Q: The target is the iron-sulfur cluster assembly protein CyaY from Myxococcia: MAASKYRERARQTMTAIVSAFDDVDADDVDVEEAGDVIHLRFRGGSRCVINTQSPVEQIWLAGEGRGWHFSYDETHGKWVSDKDSDEELFAVIARITKNAVSIDLTF

The starting binder is a nanobody: QVQLVESGGGLVQAGDSLTLSCAASGRTFSTSSFGWFRQHPGKEREFVASIIVLVDYTYYADSVKGRFTISRDDVKNMVYLQMNSLKPEDTAVYYCAASEPWGDFDDEDDYDYWGQGTQVTVSS

This is the structural model for those sequences.
């Protein structure tokens, strides 16, 4: 039953990521969702990719030449990086987006 | 366990193109990444390009952006580096590497498997 809790939580999280770009001009950020993967393509050519990893109950992110593996922190209600302590999923996406196209995301 | 064998190196002239191949054998996963690194004479190995198998995410060193393209053929278990507009500064031994799961792409310490290298020499 842990897999179904993770699956619903990850689904909600991936939906929230896509929705954060609803008001962002597609010329600045092209957002593509395909299965369990979100592709962000920024003006200037850089990219960020977010995907679910059900076997380890994580969400993985590639961007700025780095990789993050996030696990859900039940105590604080957020996805936290297992490699770079104190990094949270939405904050990383917001930082990458700000660096790439100078847009402030709100989740 | 993954084994990697590079091929396609050689001597070319500045402005030429060359394609490097990396044959991967053994078990690979959708969470794998493949990378190309190069080592100039007397220098440490440096990152060139990487690709994640599942999500078609590629990343390039600034020195090769726009000239080099990493790609893969999942049926043949091959990874390629298309090198265009070659310069004498591209002269190096090129290594194919793989990481499982993928991590920081430009950090050679994140790569678990390495080929033997193939020499590319670009004459002026």

How does it sit?

A: Every structure and binding verdict here is a prediction, with no measured affinity behind it. Numbering runs sequentially along each chain, not by an antibody scheme.

The binder covers several target strands and a loop. In CDR2, Val55 rests on target Val37 and Val49, Tyr57 on target Arg47, Val49 and Ala62, and Tyr59 on target Glu64 and Gly65. In CDR3, Pro101 and Trp102 meet target Trp60, while Asp104 and Phe105 lie along target Gly65 to Gly67. This design is our first template, the best so far, against which a variant is judged.

Q: Rate a variant with isoleucine in place of Val55, aspartate in place of Tyr57 and glutamine in place of Asp106.

A: Very harmful to binding, by prediction, with no reliable pose. Aspartate puts a charge where a ring covered target Val49 and Ala62, a plausible cost. But isoleucine also adds bulk near target Val37, and Asp106, which grazed target Gly65, changes too, so no single swap can be blamed.

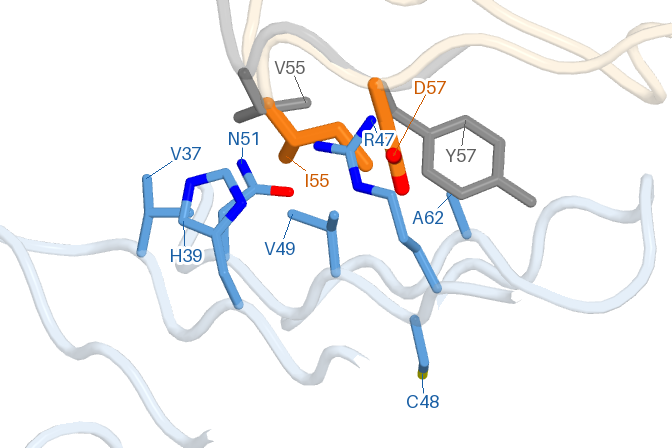
Aspartate 57 and isoleucine 55 overlaid on the earlier pose near target Val37, Arg47 and Val49, with old side chains gray, new ones orange and target residues blue. These views use one predicted model apiece and draw its polar contacts as dashes; the text goes by what most predictions agree on, which may be fewer bonds.

Q: Say whether serine in place of Tyr57, alone, raises binding.

A: It doesn't; predicted binding falls steeply, and the binder finds no convincing position. Serine keeps a hydroxyl but is probably too short to replace the ring against target Arg47, Val49 and Ala62.

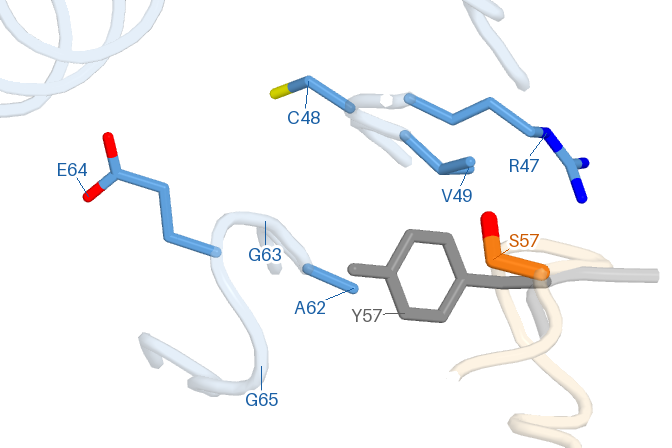
Serine in place of Tyr57, overlaid on the earlier pose by target Arg47, Val49 and Ala62.

Q: Is binding lost with glutamine in place of Val55, asparagine in place of Asp104 and tyrosine in place of Phe105?

A: Yes, predicted binding declines sharply, leaving no trustworthy pose. Glutamine brings a polar group to the target's valines, asparagine removes a charge beside target Arg66, and tyrosine adds a hydroxyl near target Ala62. Any of these could contribute.

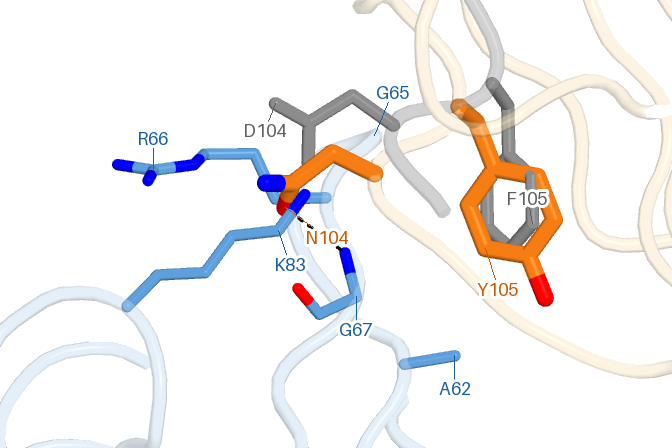
Tyrosine 105 and asparagine 104 near target Ala62, Gly65 and Arg66.

Q: Tighter or looser after glutamine in place of Asp56 and glutamate in place of Asp110?

A: Tighter, in the model. Asp56 made a backbone hydrogen bond to target Arg47, whereas glutamine only brushes Arg47 and target His39. In CDR3, Asp110 hardly reached target Lys83, but the longer glutamate forms a salt bridge with it. That may explain the gain, though the swaps aren't separated. Both go into the new template.

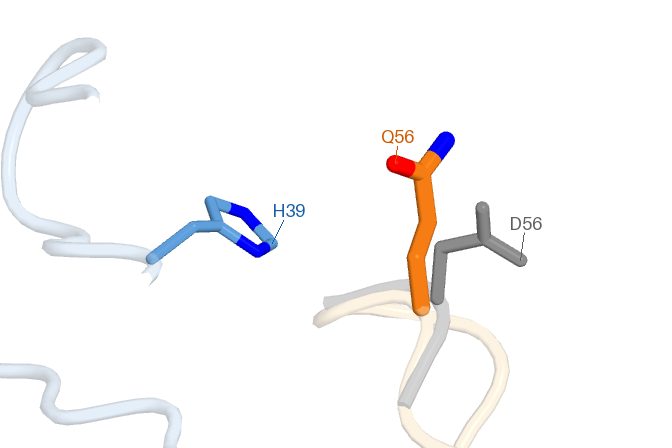
Glutamine in place of Asp56 beside target His39.

Q: Would I regret ordering leucine in place of Tyr59 with valine in place of Phe105?

A: Probably; predicted binding gets worse. Tyr59 lay against target Glu64 and Gly65, and leucine just skims Gly65. Valine keeps the backbone hydrogen bond and packing with Gly65 but loses phenylalanine's contact with target Ala62 and Arg66. Thinner coverage of this loop may be the cost.

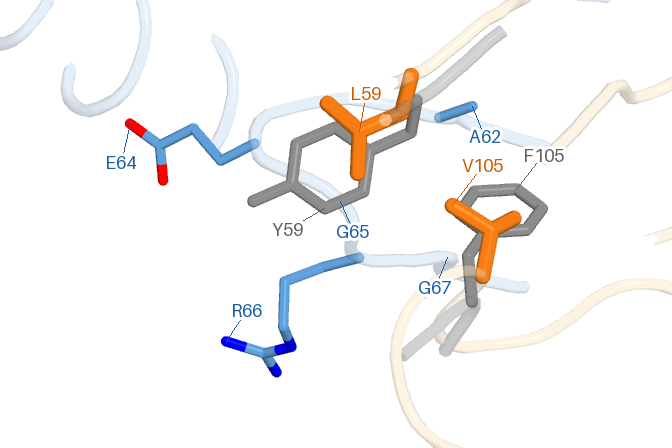
Valine 105 and leucine 59 around target Ala62, Glu64, Gly65 and Arg66.

Q: Would phenylalanine in place of Tyr57 count as affinity-maturing?

A: No, it erodes predicted affinity badly. The ring still sits on target Arg47, Val49 and Ala62. In this template, however, tyrosine also touches target Gly63 and hydrogen-bonds to the backbone of target Gly65, and phenylalanine does neither. The hydroxyl seems to anchor the ring to that loop.

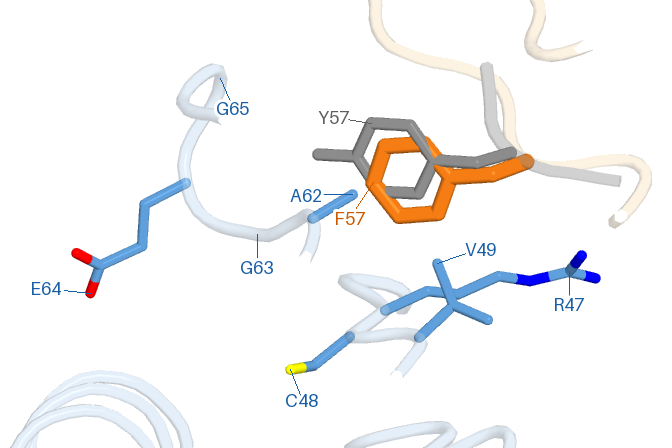
Phenylalanine in place of Tyr57 among target Arg47, Val49, Ala62, Gly63 and Gly65.

Q: Rate asparagine in place of Gly103 with glutamate in place of Asp104.

A: Harmful, most likely, to modelled binding. Asparagine, like glycine, makes only glancing contacts. Glutamate gains a salt bridge with target Arg66 but gives up aspartate's hydrogen bond to the backbone of target Gly67. The shorter acid may fit better, although asparagine could share the blame.

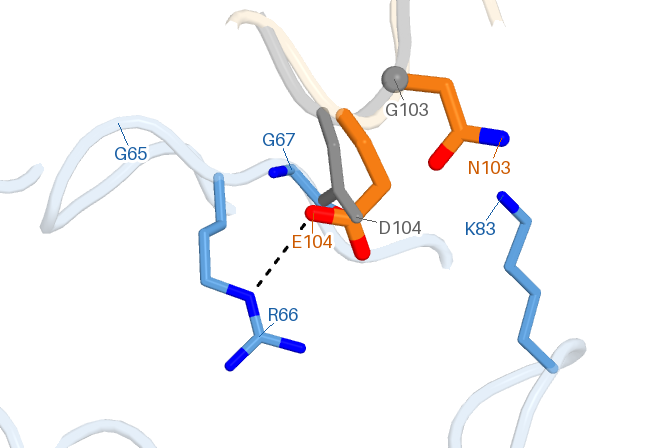
Glutamate 104 and asparagine 103 near target Arg66, Gly67 and Lys83.

Q: Say whether threonine in place of Tyr57, leucine in place of Gly103 and isoleucine in place of Asp104 raise binding.

A: They don't; they lower predicted binding greatly, and no dependable pose emerges. Threonine lacks tyrosine's reach, leucine adds bulk near target Arg66, and isoleucine's side chain cannot hydrogen-bond to target Gly67. Their effects can't be untangled.

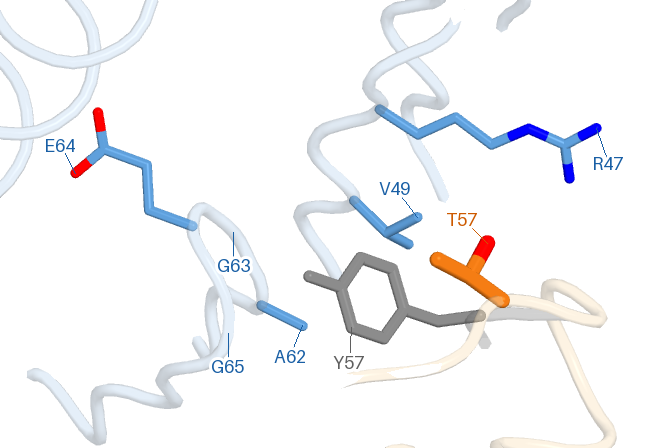
Threonine in place of Tyr57 near target Arg47, Val49 and Ala62.

Q: Is binding lost with glycine in place of Tyr57?

A: Yes, heavily, in the prediction. Position 57 no longer holds any steady contact, and the binder shifts. Its Trp102 picks up target Asn51, but its Thr31 and Pro101 leave target Trp60, and its Val55 leaves target Val37. Tyrosine apparently helps set the whole pose.

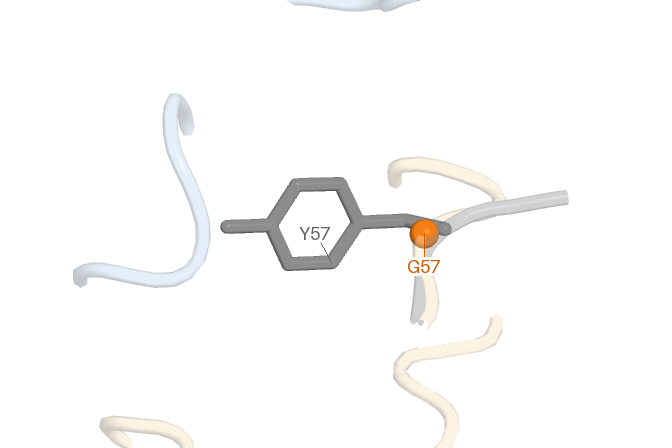
Glycine in place of Tyr57, with the old binder laid onto the new pose and no target residue close enough to draw.

Q: Tighter or looser after valine in place of Tyr57?

A: Much looser, as computed, with no settled pose. Valine is hydrophobic, but presumably too small to span from target Arg47 to Gly63, and its side chain offers no hydrogen bond.

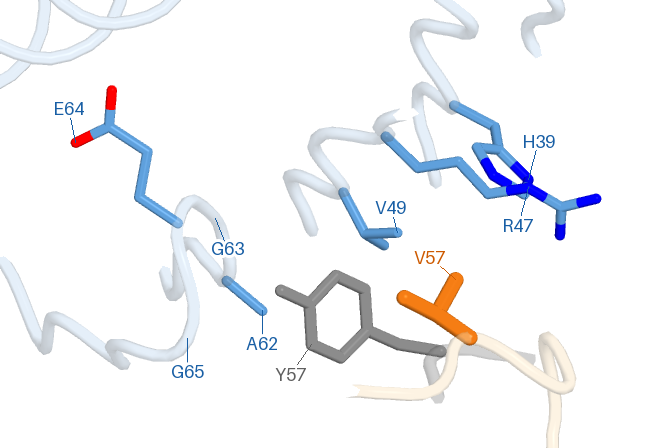
Valine in place of Tyr57 near target Arg47, Val49, Ala62 and Gly63.

Q: Would I regret ordering asparagine in place of Tyr59?

A: Probably; predicted binding gets far worse and the placement becomes uncertain. A broad ring suits the exposed backbone at target Glu64 and Gly65, which a small amide likely cannot cover.

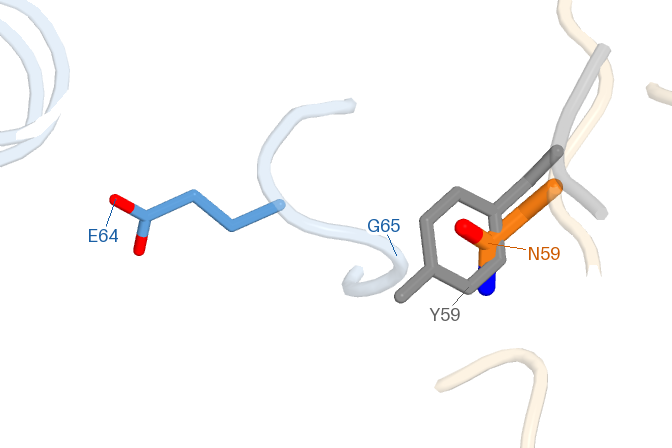
Asparagine in place of Tyr59 beside target Glu64 and Gly65.

Q: Would lysine in place of Tyr57 with asparagine in place of Gly103 mature affinity?

A: No, expected affinity drops a long way, and no credible pose remains. Lysine trades the ring for a positive charge near target Arg47, which may repel it. Asparagine, at a position that only skirted target Arg66 and Gly67, has an unknown share.

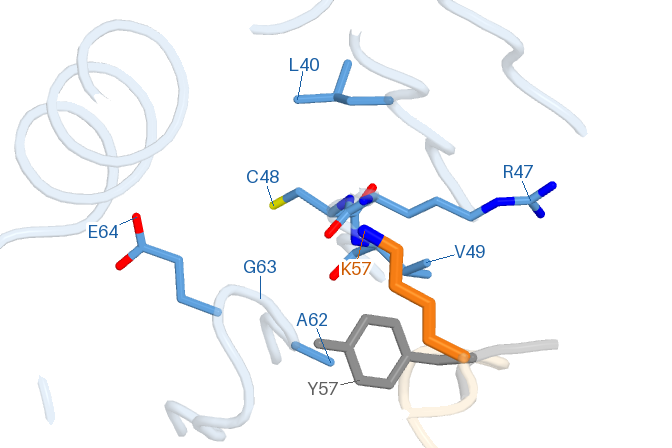
Lysine in place of Tyr57, overlaid on the earlier pose by target Arg47, Val49 and Ala62.

Q: Rate phenylalanine in place of Tyr57, serine in place of Trp102 and serine in place of Asp104.

A: Severely harmful to predicted binding, with no clear pose. Phenylalanine was already costly alone. This variant also removes the large ring lying on target Trp60, Leu61, Ala62 and Gly67, plus the acid beside target Arg66, probably weakening both CDRs' hold at once.

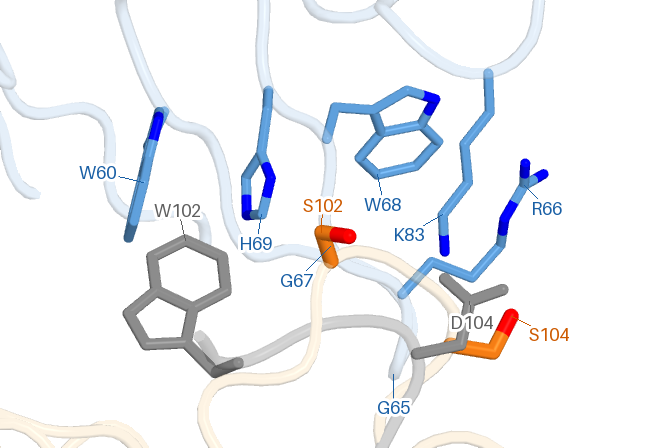
Serines 102 and 104 overlaid on the earlier pose near target Trp60, Arg66, Gly67 and His69.

Q: Say whether glycine in place of Tyr57, alanine in place of Gly103 and alanine in place of Glu110 raise binding.

A: They don't; modelled binding plunges and the pose is unresolved. Alanine 110 cannot form the salt bridge with target Lys83, and alanine 103 adds a methyl near target Gly67. Since glycine 57 alone did great damage, this says little about either alanine.

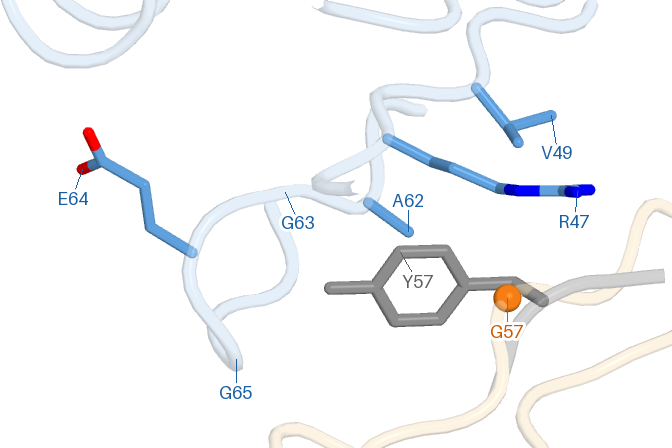
Glycine in place of Tyr57, overlaid on the earlier pose by target Arg47, Val49 and Ala62.

Q: Is binding lost with phenylalanine in place of Asp104?

A: Yes, the prediction shows a major decline and no firm placement. Aspartate lay against target Arg66 and hydrogen-bonded to the backbone of target Gly67. A bulky, uncharged ring seems poorly suited to this polar, positive spot.

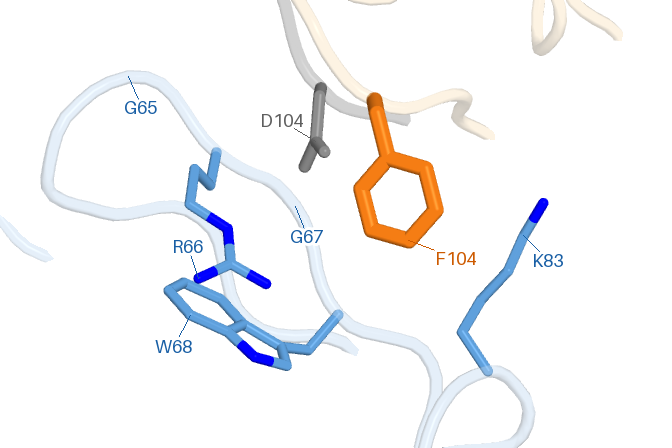
Phenylalanine in place of Asp104 near target Arg66, Gly67 and Lys83.

Q: Tighter or looser after methionine in place of Phe105?

A: Tighter, by prediction. Methionine keeps the packing and backbone hydrogen bond with target Gly65 but drops target Ala62 and Arg66. The binder's Trp102 also loses target Leu61, Ala62 and Gly67, so the contacts don't explain the gain. Methionine joins the template.

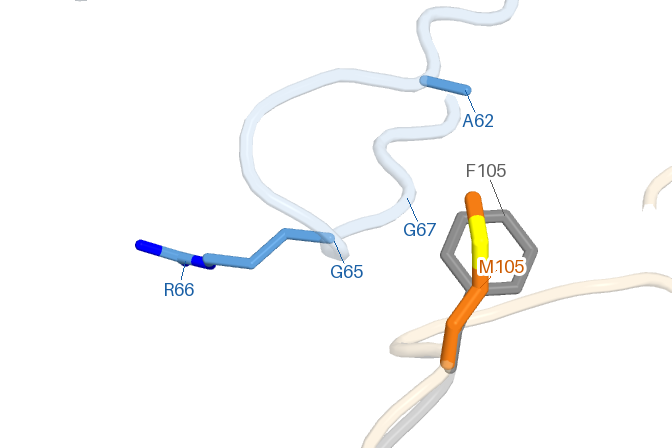
Methionine in place of Phe105 near target Ala62, Gly65 and Arg66.

Q: Would I regret ordering valine in place of Gly103?

A: Probably; computed binding gets much worse. Valine only grazes target Gly65, Arg66 and Gly67. The binder's Trp102 regains target Leu61 and Ala62, while its Thr31 loses target Trp60. These small changes don't account for so large a drop.

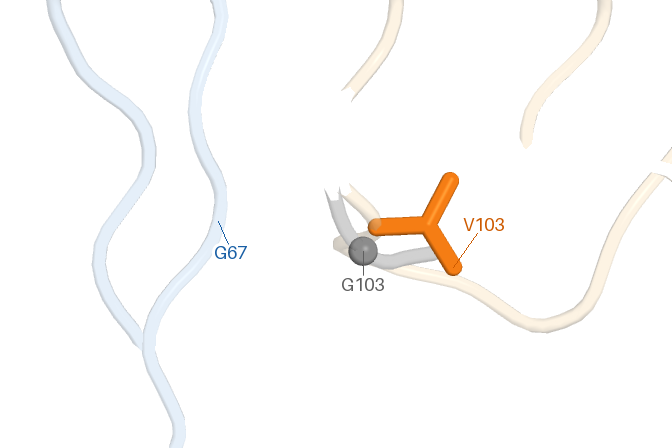
Valine in place of Gly103 beside target Gly67.

Q: Would leucine in place of Trp102 with glycine in place of Asp104 be affinity-maturing?

A: No, predicted affinity erodes drastically, and the binder lacks a reliable pose. Leucine offers less surface to target Trp60, and glycine has no side chain to meet target Arg66 or Gly67. Either loss could be responsible.

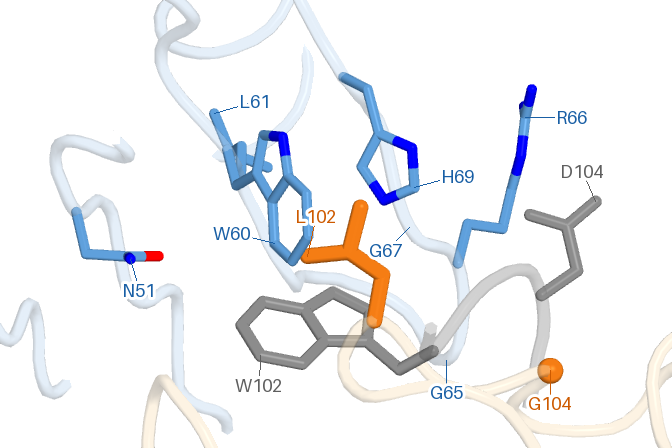
Leucine 102 and glycine 104 overlaid on the earlier pose near target Trp60, Arg66 and Gly67.

Q: Rate alanine in place of Ser32, lysine in place of Pro101 and valine in place of Gly103.

A: Beneficial, most likely, for predicted binding. Position 32, in CDR1, has no lasting target contact before or after. Lysine keeps proline's contact with target His69 but leaves target Trp60, and valine now makes a backbone-to-backbone hydrogen bond with target Gly67. The binder's Trp102 gains target Val49 and Asn51, while its Val55 trades Asn51 for a backbone hydrogen bond to target Arg47.

Valine alone was damaging, so its effect depends on the accompanying swaps. Perhaps removing proline lets CDR3 settle differently, but that isn't isolated. All three swaps are kept.

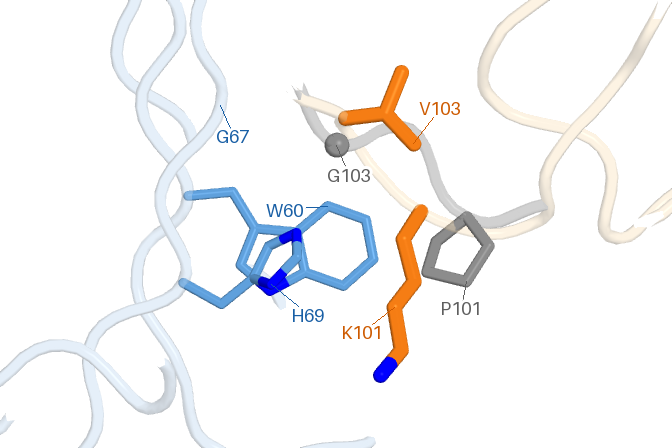
Lysine 101 and valine 103 near target Trp60, Gly67 and His69.

Q: Which design is best overall?

A: That last variant, predicted to bind far better than the start, with a confidently modelled interface. It carries Ala32, Gln56, Lys101, Val103, Met105 and Glu110: QVQLVESGGGLVQAGDSLTLSCAASGRTFSTASFGWFRQHPGKEREFVASIIVLVQYTYYADSVKGRFTISRDDVKNMVYLQMNSLKPEDTAVYYCAASEKWVDMDDEDEYDYWGQGTQVTVSS

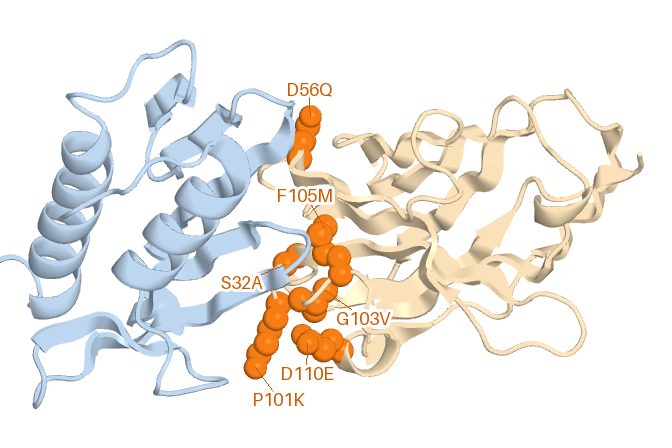
The final complex, with the target pale blue, the binder pale orange and side chains that differ from the start as orange spheres.

Q: What does this target want from a binder?

A: In CDR2, the predictions favor tyrosine at 57, its ring on target Arg47, Val49 and Ala62 and its hydroxyl within reach of the backbone at target Glu64 and Gly65. Every variant replacing it fares far worse, even with phenylalanine. They also favor Tyr59 over that loop. Val55 fits the target's hydrophobic valines, though it is never changed alone.

In CDR3, they favor a short acid at 104 by target Arg66, Gly67 and Lys83, and methionine at 105 against target Gly65. Trp102's large ring on target Trp60 and Glu110's reach to target Lys83 look useful, although neither is tested in isolation. Backbone hydrogen bonds to target Arg47, Gly65, Gly67 and His69 complete the interface.

The predictions argue against shrinking the binder's interface tyrosines, putting a bulky hydrophobe at 104, or adding valine at 103 alone. That valine is favored only alongside Ala32 and Lys101.